The target is a bacterial MbtH-like domain-containing protein: MDENTRYQVLRNDEDQYSLWPADVDVPAGWQAVGKEGTEAECSAYVDEVWTDMRPRSLRERMENAEA

The starting antibody Fv, numbered sequentially along each chain: VH: QVQLQQSGAELARPGASVKLSCKASGYSITVALIQWLKQRPGQGLEWIGAIRLSSGKNKFTQKFKDKATLTADKSSTTAYMQLSSLASEDSAVYYCARHTYSFHSIDYWGQGTTLTVSS VL: QAVVTQESALTTSPGETVTLTCRSSTGAITTSSFANWVQEKPDHLFTGLIGGFFIRTPGVPARFSGSLIGDKAALIITGAQTEDEAIYFCALLLSNHDVFGGGTKLTVL

Structure prediction before any mutation:
Amino acid sequence: MDENTRYQVLRNDEDQYSLWPADVDVPAGWQAVGKEGTEAECSAYVDEVWTDMRPRSLRERMENAEA
Amino acid sequence: QVQLQQSGAELARPGASVKLSCKASGYSITVALIQWLKQRPGQGLEWIGAIRLSSGKNKFTQKFKDKATLTADKSSTTAYMQLSSLASEDSAVYYCARHTYSFHSIDYWGQGTTLTVSS
Amino acid sequence: QAVVTQESALTTSPGETVTLTCRSSTGAITTSSFANWVQEKPDHLFTGLIGGFFIRTPGVPARFSGSLIGDKAALIITGAQTEDEAIYFCALLLSNHDVFGGGTKLTVL
């Protein structure tokens, strides 16, 4: 429901992150990364590990243009 | 209670710069980004960029990367957007909104800041 | 650039079910688009209703639900009420940012 709801952290092929309820089927195109907990715990994890917020494909195009 | 409080209306001349603010309160800043949107009559809502208050890391659309600068003051939980080299097309209402990591929800919005650029 | 298209206006009556739709110029909307529905009431009062495919924001009435119908995102209001008269925006997470539709004005007579 709220702070008592158990969450899991998801990541897609573009290295973007989301929180999702732990007991609800994971949406297509997303995979669990193995982090679970309260919303606060999972959000803090995402806030830390999602350092470059650009999708991977965009990031790679910009890096290749600079090379 | 989550609240995003924006700074007041701005009147500026062409070529000037303006700095808009968005103070976030009522939640842990690690749950979300603050994003900025532009609304002109008949244009709908246009996404400018987003900033993480905890670190100051940010991103922009290509259109706004040379127009807008996003900064954050973590201690006051305030996001700032500076708009430079103002022109008439920059006249709009600017919103900040919370974009949560859970479900990518755009759930709480500031009240908007009206910017008028006139000669 | 991607264009998100919504009906400009819809009219319904209290107690009826109404469906608002959202289409992307770049192709079919999928679960990866994380469709958001945002309500604007008079005096520029914006409230998020639906985030991630179909997840209601806490406190949003159960009559609001999100779905994917064919290639479109949909906001369904089951048993519309007079206070639901508002402008409804769809936003899609496309690549680097959210892209907003032009909004649908819902009138509840």

All structures and binding outcomes here are computed predictions, not measurements.

The first mutant swaps heavy-chain S to L at position 102 and F to Y at 103, and light-chain S to G at 95. S102 touches target L19 and hydrogen-bonds to E39, F103 lies against target Y7, W20 and P21, and the S95 backbone bonds to target Q16. Predicted binding after these swaps is stronger, and all three are kept. L102 meets target Y7 and L19, Y103 retains target W20 and P21, and glycine preserves the backbone bond. Better hydrophobic packing may explain the gain, though no swap is isolated.

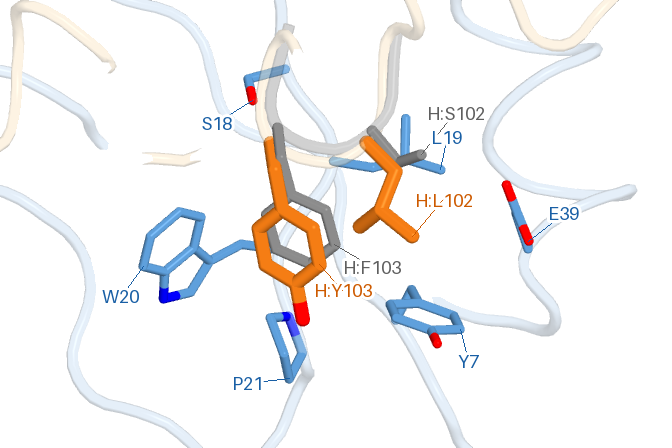
Heavy-chain S to L at 102 and F to Y at 103, old side chains gray and new orange, with target Y7, L19, W20 and P21 in blue. In every panel, a dashed line is a polar contact in that particular model; a bond that most other predictions lack is treated as absent in the text.

The next mutant swaps heavy-chain Y to Q at position 101 and L to A at 102. Y101 rests on target S43, V46, D47 and W50 and hydrogen-bonds to D47, while L102 covers target Y7 and L19. When these swaps are introduced, modelled binding is greatly weakened. Q101 keeps backbone bonds to target S18 and L19 but packs only against S43, and A102 loses target Y7. Backbone pairing alone seems insufficient.

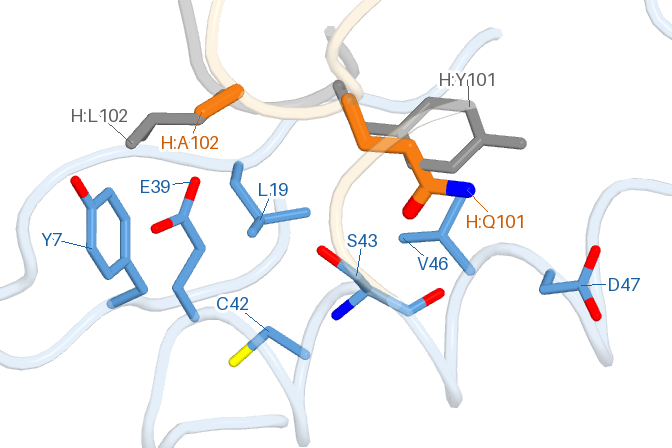
Heavy-chain Y to Q at 101 and L to A at 102, with target Y7, L19, S43 and D47.

Heavy-chain S to D at position 54 and Y to S at 101 come with light-chain T to I at 31. Both old heavy-chain residues hydrogen-bond to target D47, and T31 grazes target P27 and A28. If these swaps are made, the predicted verdict is severe impairment. The binder shifts, S101 retains only its backbone bond to target L19, and D54 makes no lasting contact. Lost ring packing and repulsion from target D47 may both contribute.

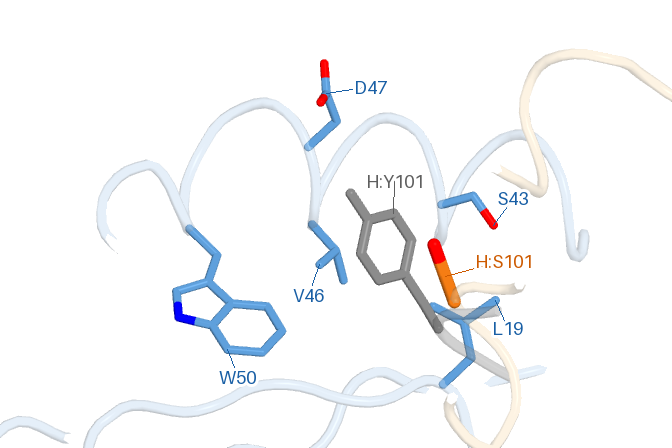
Heavy-chain Y to S at 101, with target S43, V46, D47 and W50.

Another mutant swaps heavy-chain R to V at position 52 and Y to V at 103, and light-chain F to Y at 34. R52 forms a salt bridge with target D47, Y103 contacts target W20 and P21, and F34 contacts target W20 and W30. The binder is predicted to end up binding far worse. No reliable arrangement emerges, so its new contacts are unknown.

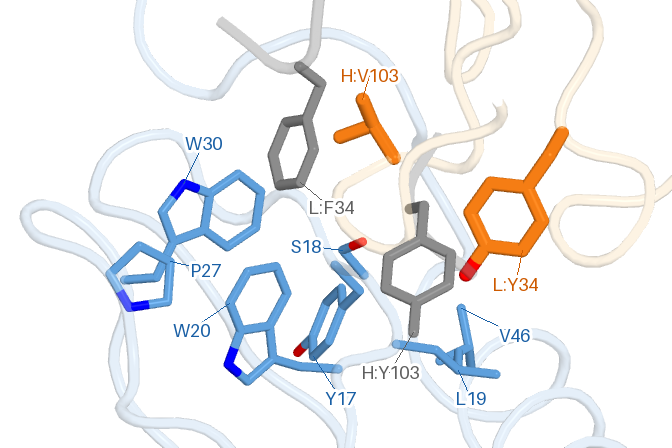
Heavy-chain Y to V at 103 and light-chain F to Y at 34, with target W20 and W30.

Next come heavy-chain L to S at position 33, R to F at 52 and Y to A at 101. L33 touches target M53, and the other two bond to target D47. From what the model says, these swaps likely diminish binding. In a shifted pose, S33 loses target M53, F52 touches target D47 without pairing its charge, and A101 keeps only backbone bonds. The target helix is probably held less well.

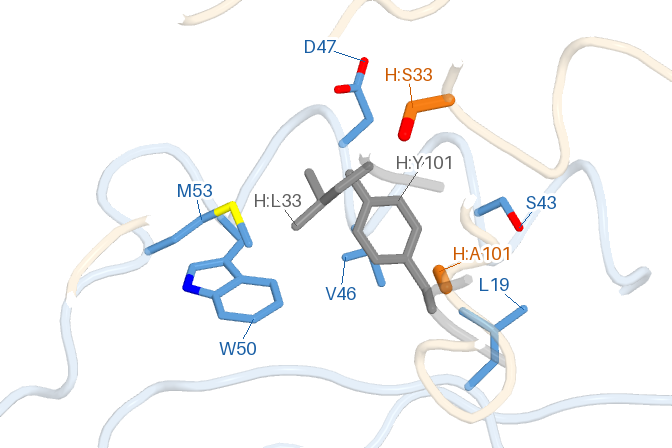
Heavy-chain L to S at 33 and Y to A at 101, with target D47, W50 and M53.

Heavy-chain L to V at position 33 and L to Y at 102 replace the leucine on target M53 and the one on target Y7 and L19. In the model, this mutant greatly underperforms the best design so far. V33 loses its contact and Y102 keeps only target Y7, suggesting that valine is too short, tyrosine too bulky, or both.

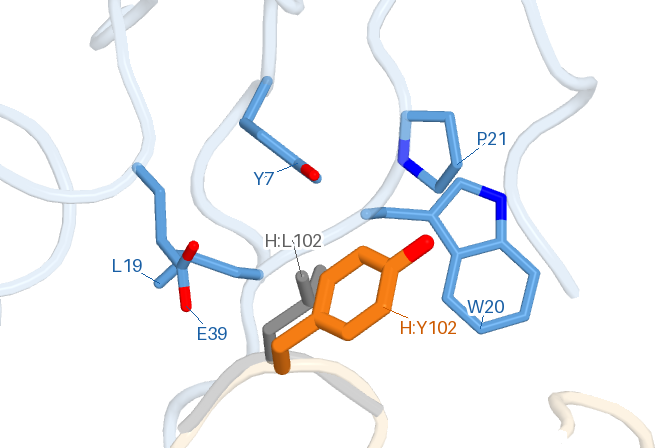
Heavy-chain L to Y at 102, with target Y7 and L19.

Heavy-chain L to I at position 102, over target Y7 and L19, is paired with light-chain G to V at 52, which has no lasting contact. Computed binding after these swaps is weaker. I102 keeps both partners and V52 gains none, but the binder shifts and heavy-chain L33 leaves target M53. Either beta-branched side chain could be disturbing its loop.

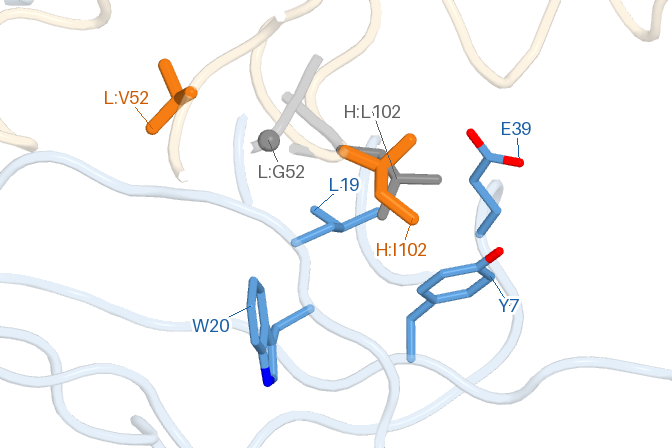
Heavy-chain L to I at 102 and light-chain G to V at 52, with target Y7, L19 and W20.

The following mutant swaps heavy-chain I to L at position 29 and K to R at 57, and light-chain G to F at 95. I29 has no regular partner, K57 touches target T51, and G95 bonds to target Q16. When these are introduced, predicted binding is essentially unchanged, and they are not kept. F95 adds packing against target P55 and L58, perhaps offset by heavy-chain Y101 losing its bond to target S18.

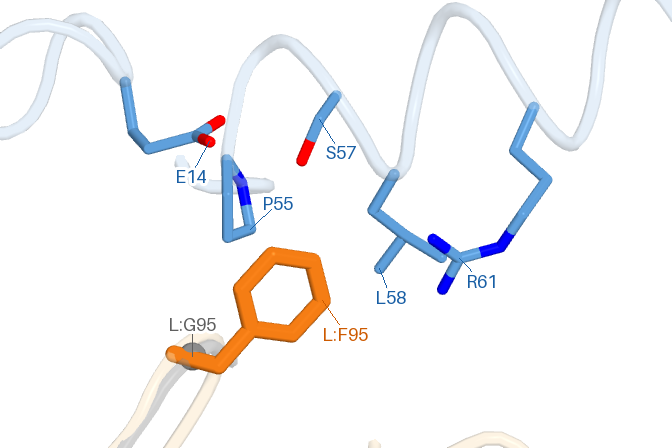
Light-chain G to F at 95, with target P55 and L58.

Heavy-chain S to D at position 54, L to R at 102 and H to S at 104 come together. S54 bonds to target D47, L102 covers target Y7 and L19, and H104 bonds to the target Y17 backbone while touching S18 and W50. If they are introduced, the computed verdict is severe impairment. The model finds no dependable pose, though placing charge on a hydrophobic patch is one plausible cost.

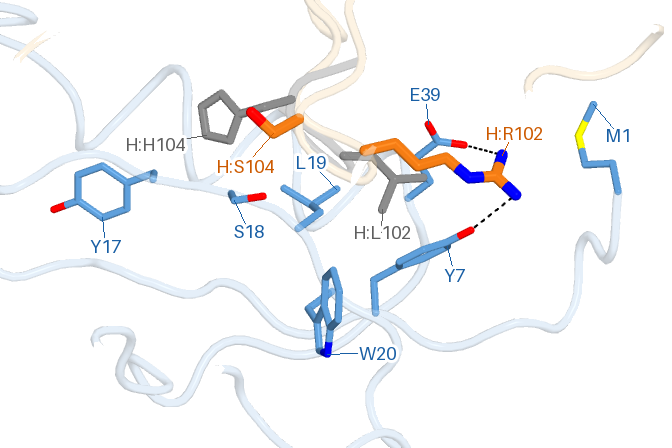
Heavy-chain L to R at 102 and H to S at 104, with target Y7, Y17, S18 and L19.

Heavy-chain R to V at position 52 and Y to V at 103 return without the light-chain swap, replacing partners of target D47, W20 and P21. As for this pair, the binder ends up with far worse predicted binding, again without a settled pose. The earlier loss therefore does not require the light-chain swap. The salt bridge, the ring or both probably matter.

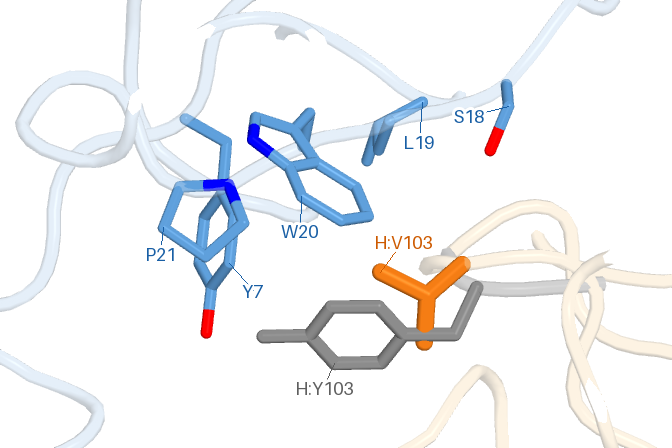
Heavy-chain Y to V at 103, with target W20 and P21.

The next swaps are heavy-chain N to K at position 58, Y to L at 101 and Y to R at 103. N58 brushes target M53, Y101 spans the target helix and W50, and Y103 covers target W20 and P21. According to the model, they likely diminish binding. R103 keeps the ring's partners, whereas L101 packs only against target W50, which points tentatively to the lost helix contacts.

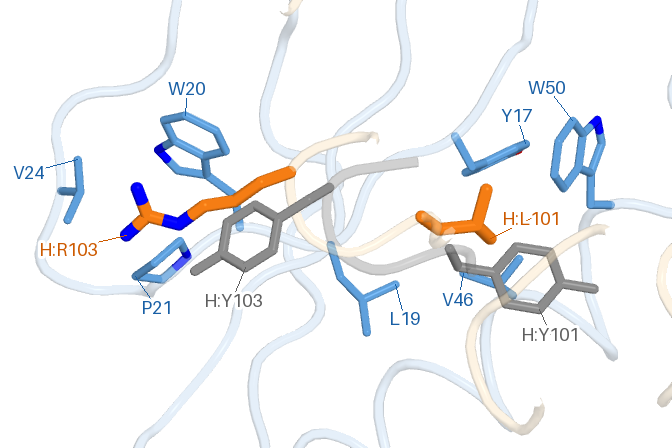
Heavy-chain Y to L at 101 and Y to R at 103, with target W20, P21 and W50.

Heavy-chain V to L at position 31 and Y to V at 101 replace two residues touching target S43. As modelled, the mutant falls far short of the best design so far. The binder shifts, with L31 on target E39 and A40 and V101 on target L19. Valine apparently cannot match the tyrosine's reach to target D47 and W50.

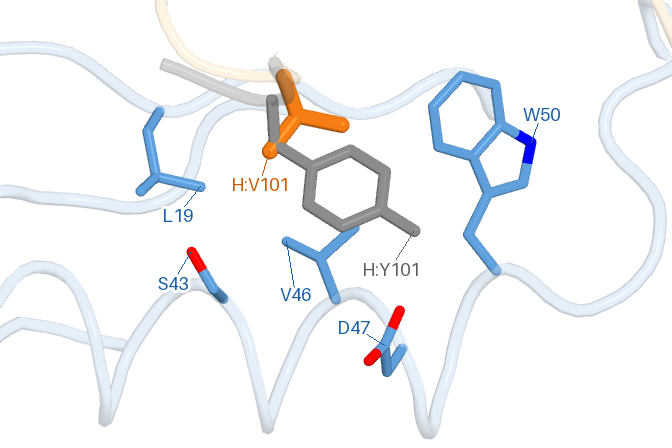
Heavy-chain Y to V at 101, with target L19, D47 and W50.

A light-chain mutant swaps F to M at position 53 and N to S at 96. F53 now has no stable contact, and N96 touches target P55 and L58. Predicted binding after these swaps is stronger, and both are carried forward. S96 meets target Q16 and P55, while the methionine finds no steady partner. Heavy-chain contacts are both gained and lost, leaving the cause unclear.

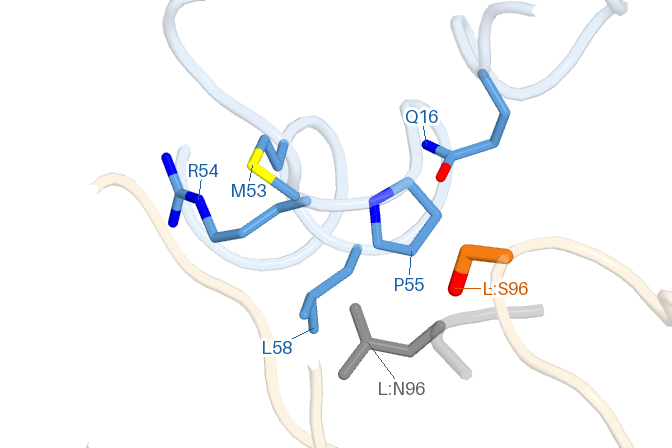
Light-chain N to S at 96, with target Q16, P55 and L58.

Heavy-chain L to W at position 33 accompanies light-chain F to I at 34. L33 touches target W50 and M53, and F34 touches target W20, P27 and W30. When the pair is introduced, modelled binding improves, and both are kept. The binder shifts, with W33 on target M53 and I34 on target Q16 and W30. Heavy-chain Y101 and H104 regain hydrogen bonds to target S18 and Y17, so better seating along that strand may be responsible.

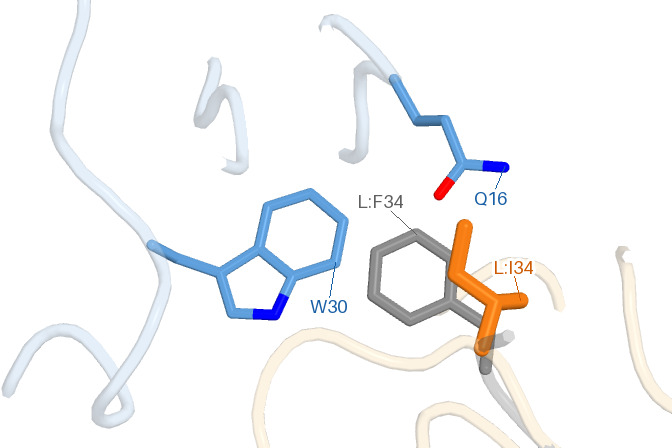
Light-chain F to I at 34, with target Q16 and W30 and the old binder overlaid on the new pose.

Next are heavy-chain Y to F at position 103 and H to N at 104, with light-chain S to N at 96. Y103 covers target W20 and P21, H104 engages target Y17, S18 and W50, and S96 now touches target M53. If these are introduced, the predicted verdict is little change, and they are not kept. The new residues hold the same partners, which probably explains the tolerance.

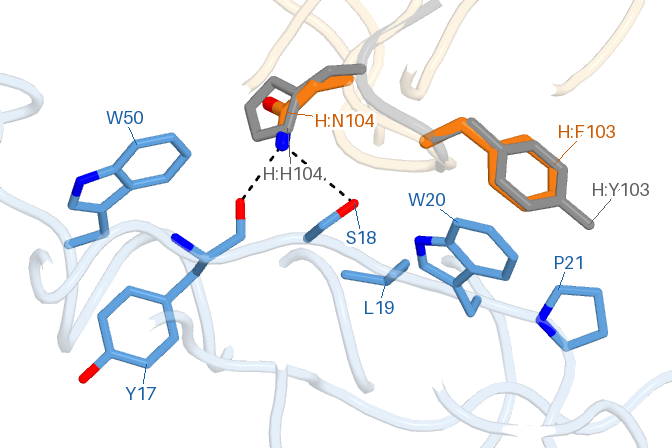
Heavy-chain Y to F at 103 and H to N at 104, with target Y17, S18, W20 and P21.

Light-chain I to L at position 55 and L to F at 94 replace one residue resting on target W20 and another grazing target P55. The binder is expected to end up binding worse. L55 still meets target W20 and F94 has no lasting partner, so the contacts do not explain the loss.

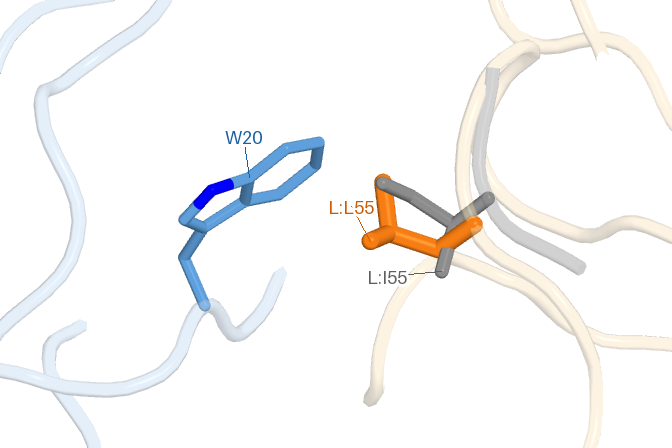
Light-chain I to L at 55, with target W20.

Heavy-chain T to L at position 30 joins light-chain S to H at 32. T30 skims target A40 and S43, while S32 bonds through its backbone to target N12 and touches G29. From what the model says, the swaps likely have little effect, and they are not kept. L30 rests on target A40 and H32 adds packing against target N12, contacts perhaps too peripheral to matter.

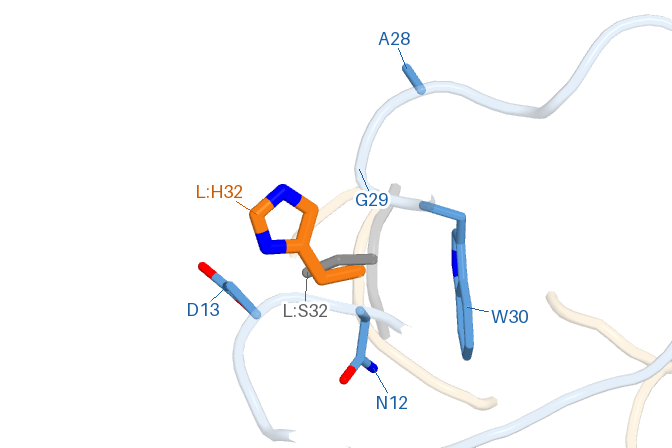
Light-chain S to H at 32, with target N12 and G29.

The best design overall carries heavy-chain W33, L102 and Y103 with light-chain I34, M53, G95 and S96, and is predicted to bind far better than the start: VH: QVQLQQSGAELARPGASVKLSCKASGYSITVAWIQWLKQRPGQGLEWIGAIRLSSGKNKFTQKFKDKATLTADKSSTTAYMQLSSLASEDSAVYYCARHTYLYHSIDYWGQGTTLTVSS VL: QAVVTQESALTTSPGETVTLTCRSSTGAITTSSIANWVQEKPDHLFTGLIGGMFIRTPGVPARFSGSLIGDKAALIITGAQTEDEAIYFCALLLGSHDVFGGGTKLTVL

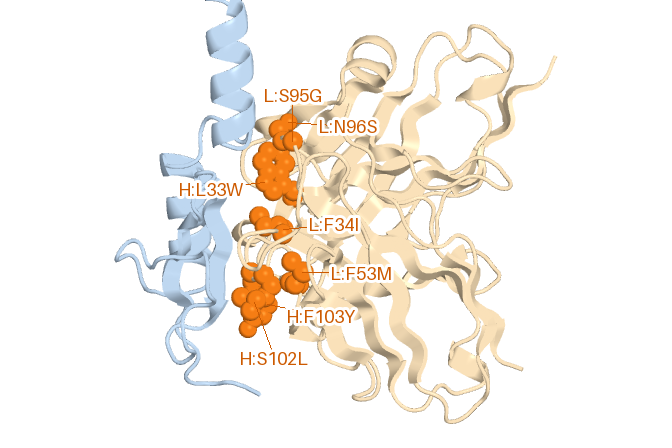
The final complex, with the target pale blue, the binder pale orange and side chains that differ from the start as orange spheres.

The predictions favor a binder that lays heavy-chain positions 101 to 104 along the target strand from Y17 to P21. They favor tyrosine at 101, whose backbone pairs with the strand while its side chain reaches target S43, V46, D47 and W50. Every mutant replacing it fares worse, though always alongside other swaps. Leucine is preferred at 102, over target Y7 and L19. Position 103 accepts tyrosine or phenylalanine against target W20 and P21, and 104 accepts histidine or asparagine to bond with the target Y17 backbone.

Around this core, the predictions favor heavy-chain R52 opposite target D47 and a large hydrophobic residue at heavy-chain 33 against target M53, together with light-chain I34 on target Q16 and W30. They disfavor combinations that shrink these heavy-chain anchors, put aspartate at heavy-chain 54 beside target D47, or alter the shape or charge of heavy-chain L102. Extra packing at the rim brings no clear predicted gain.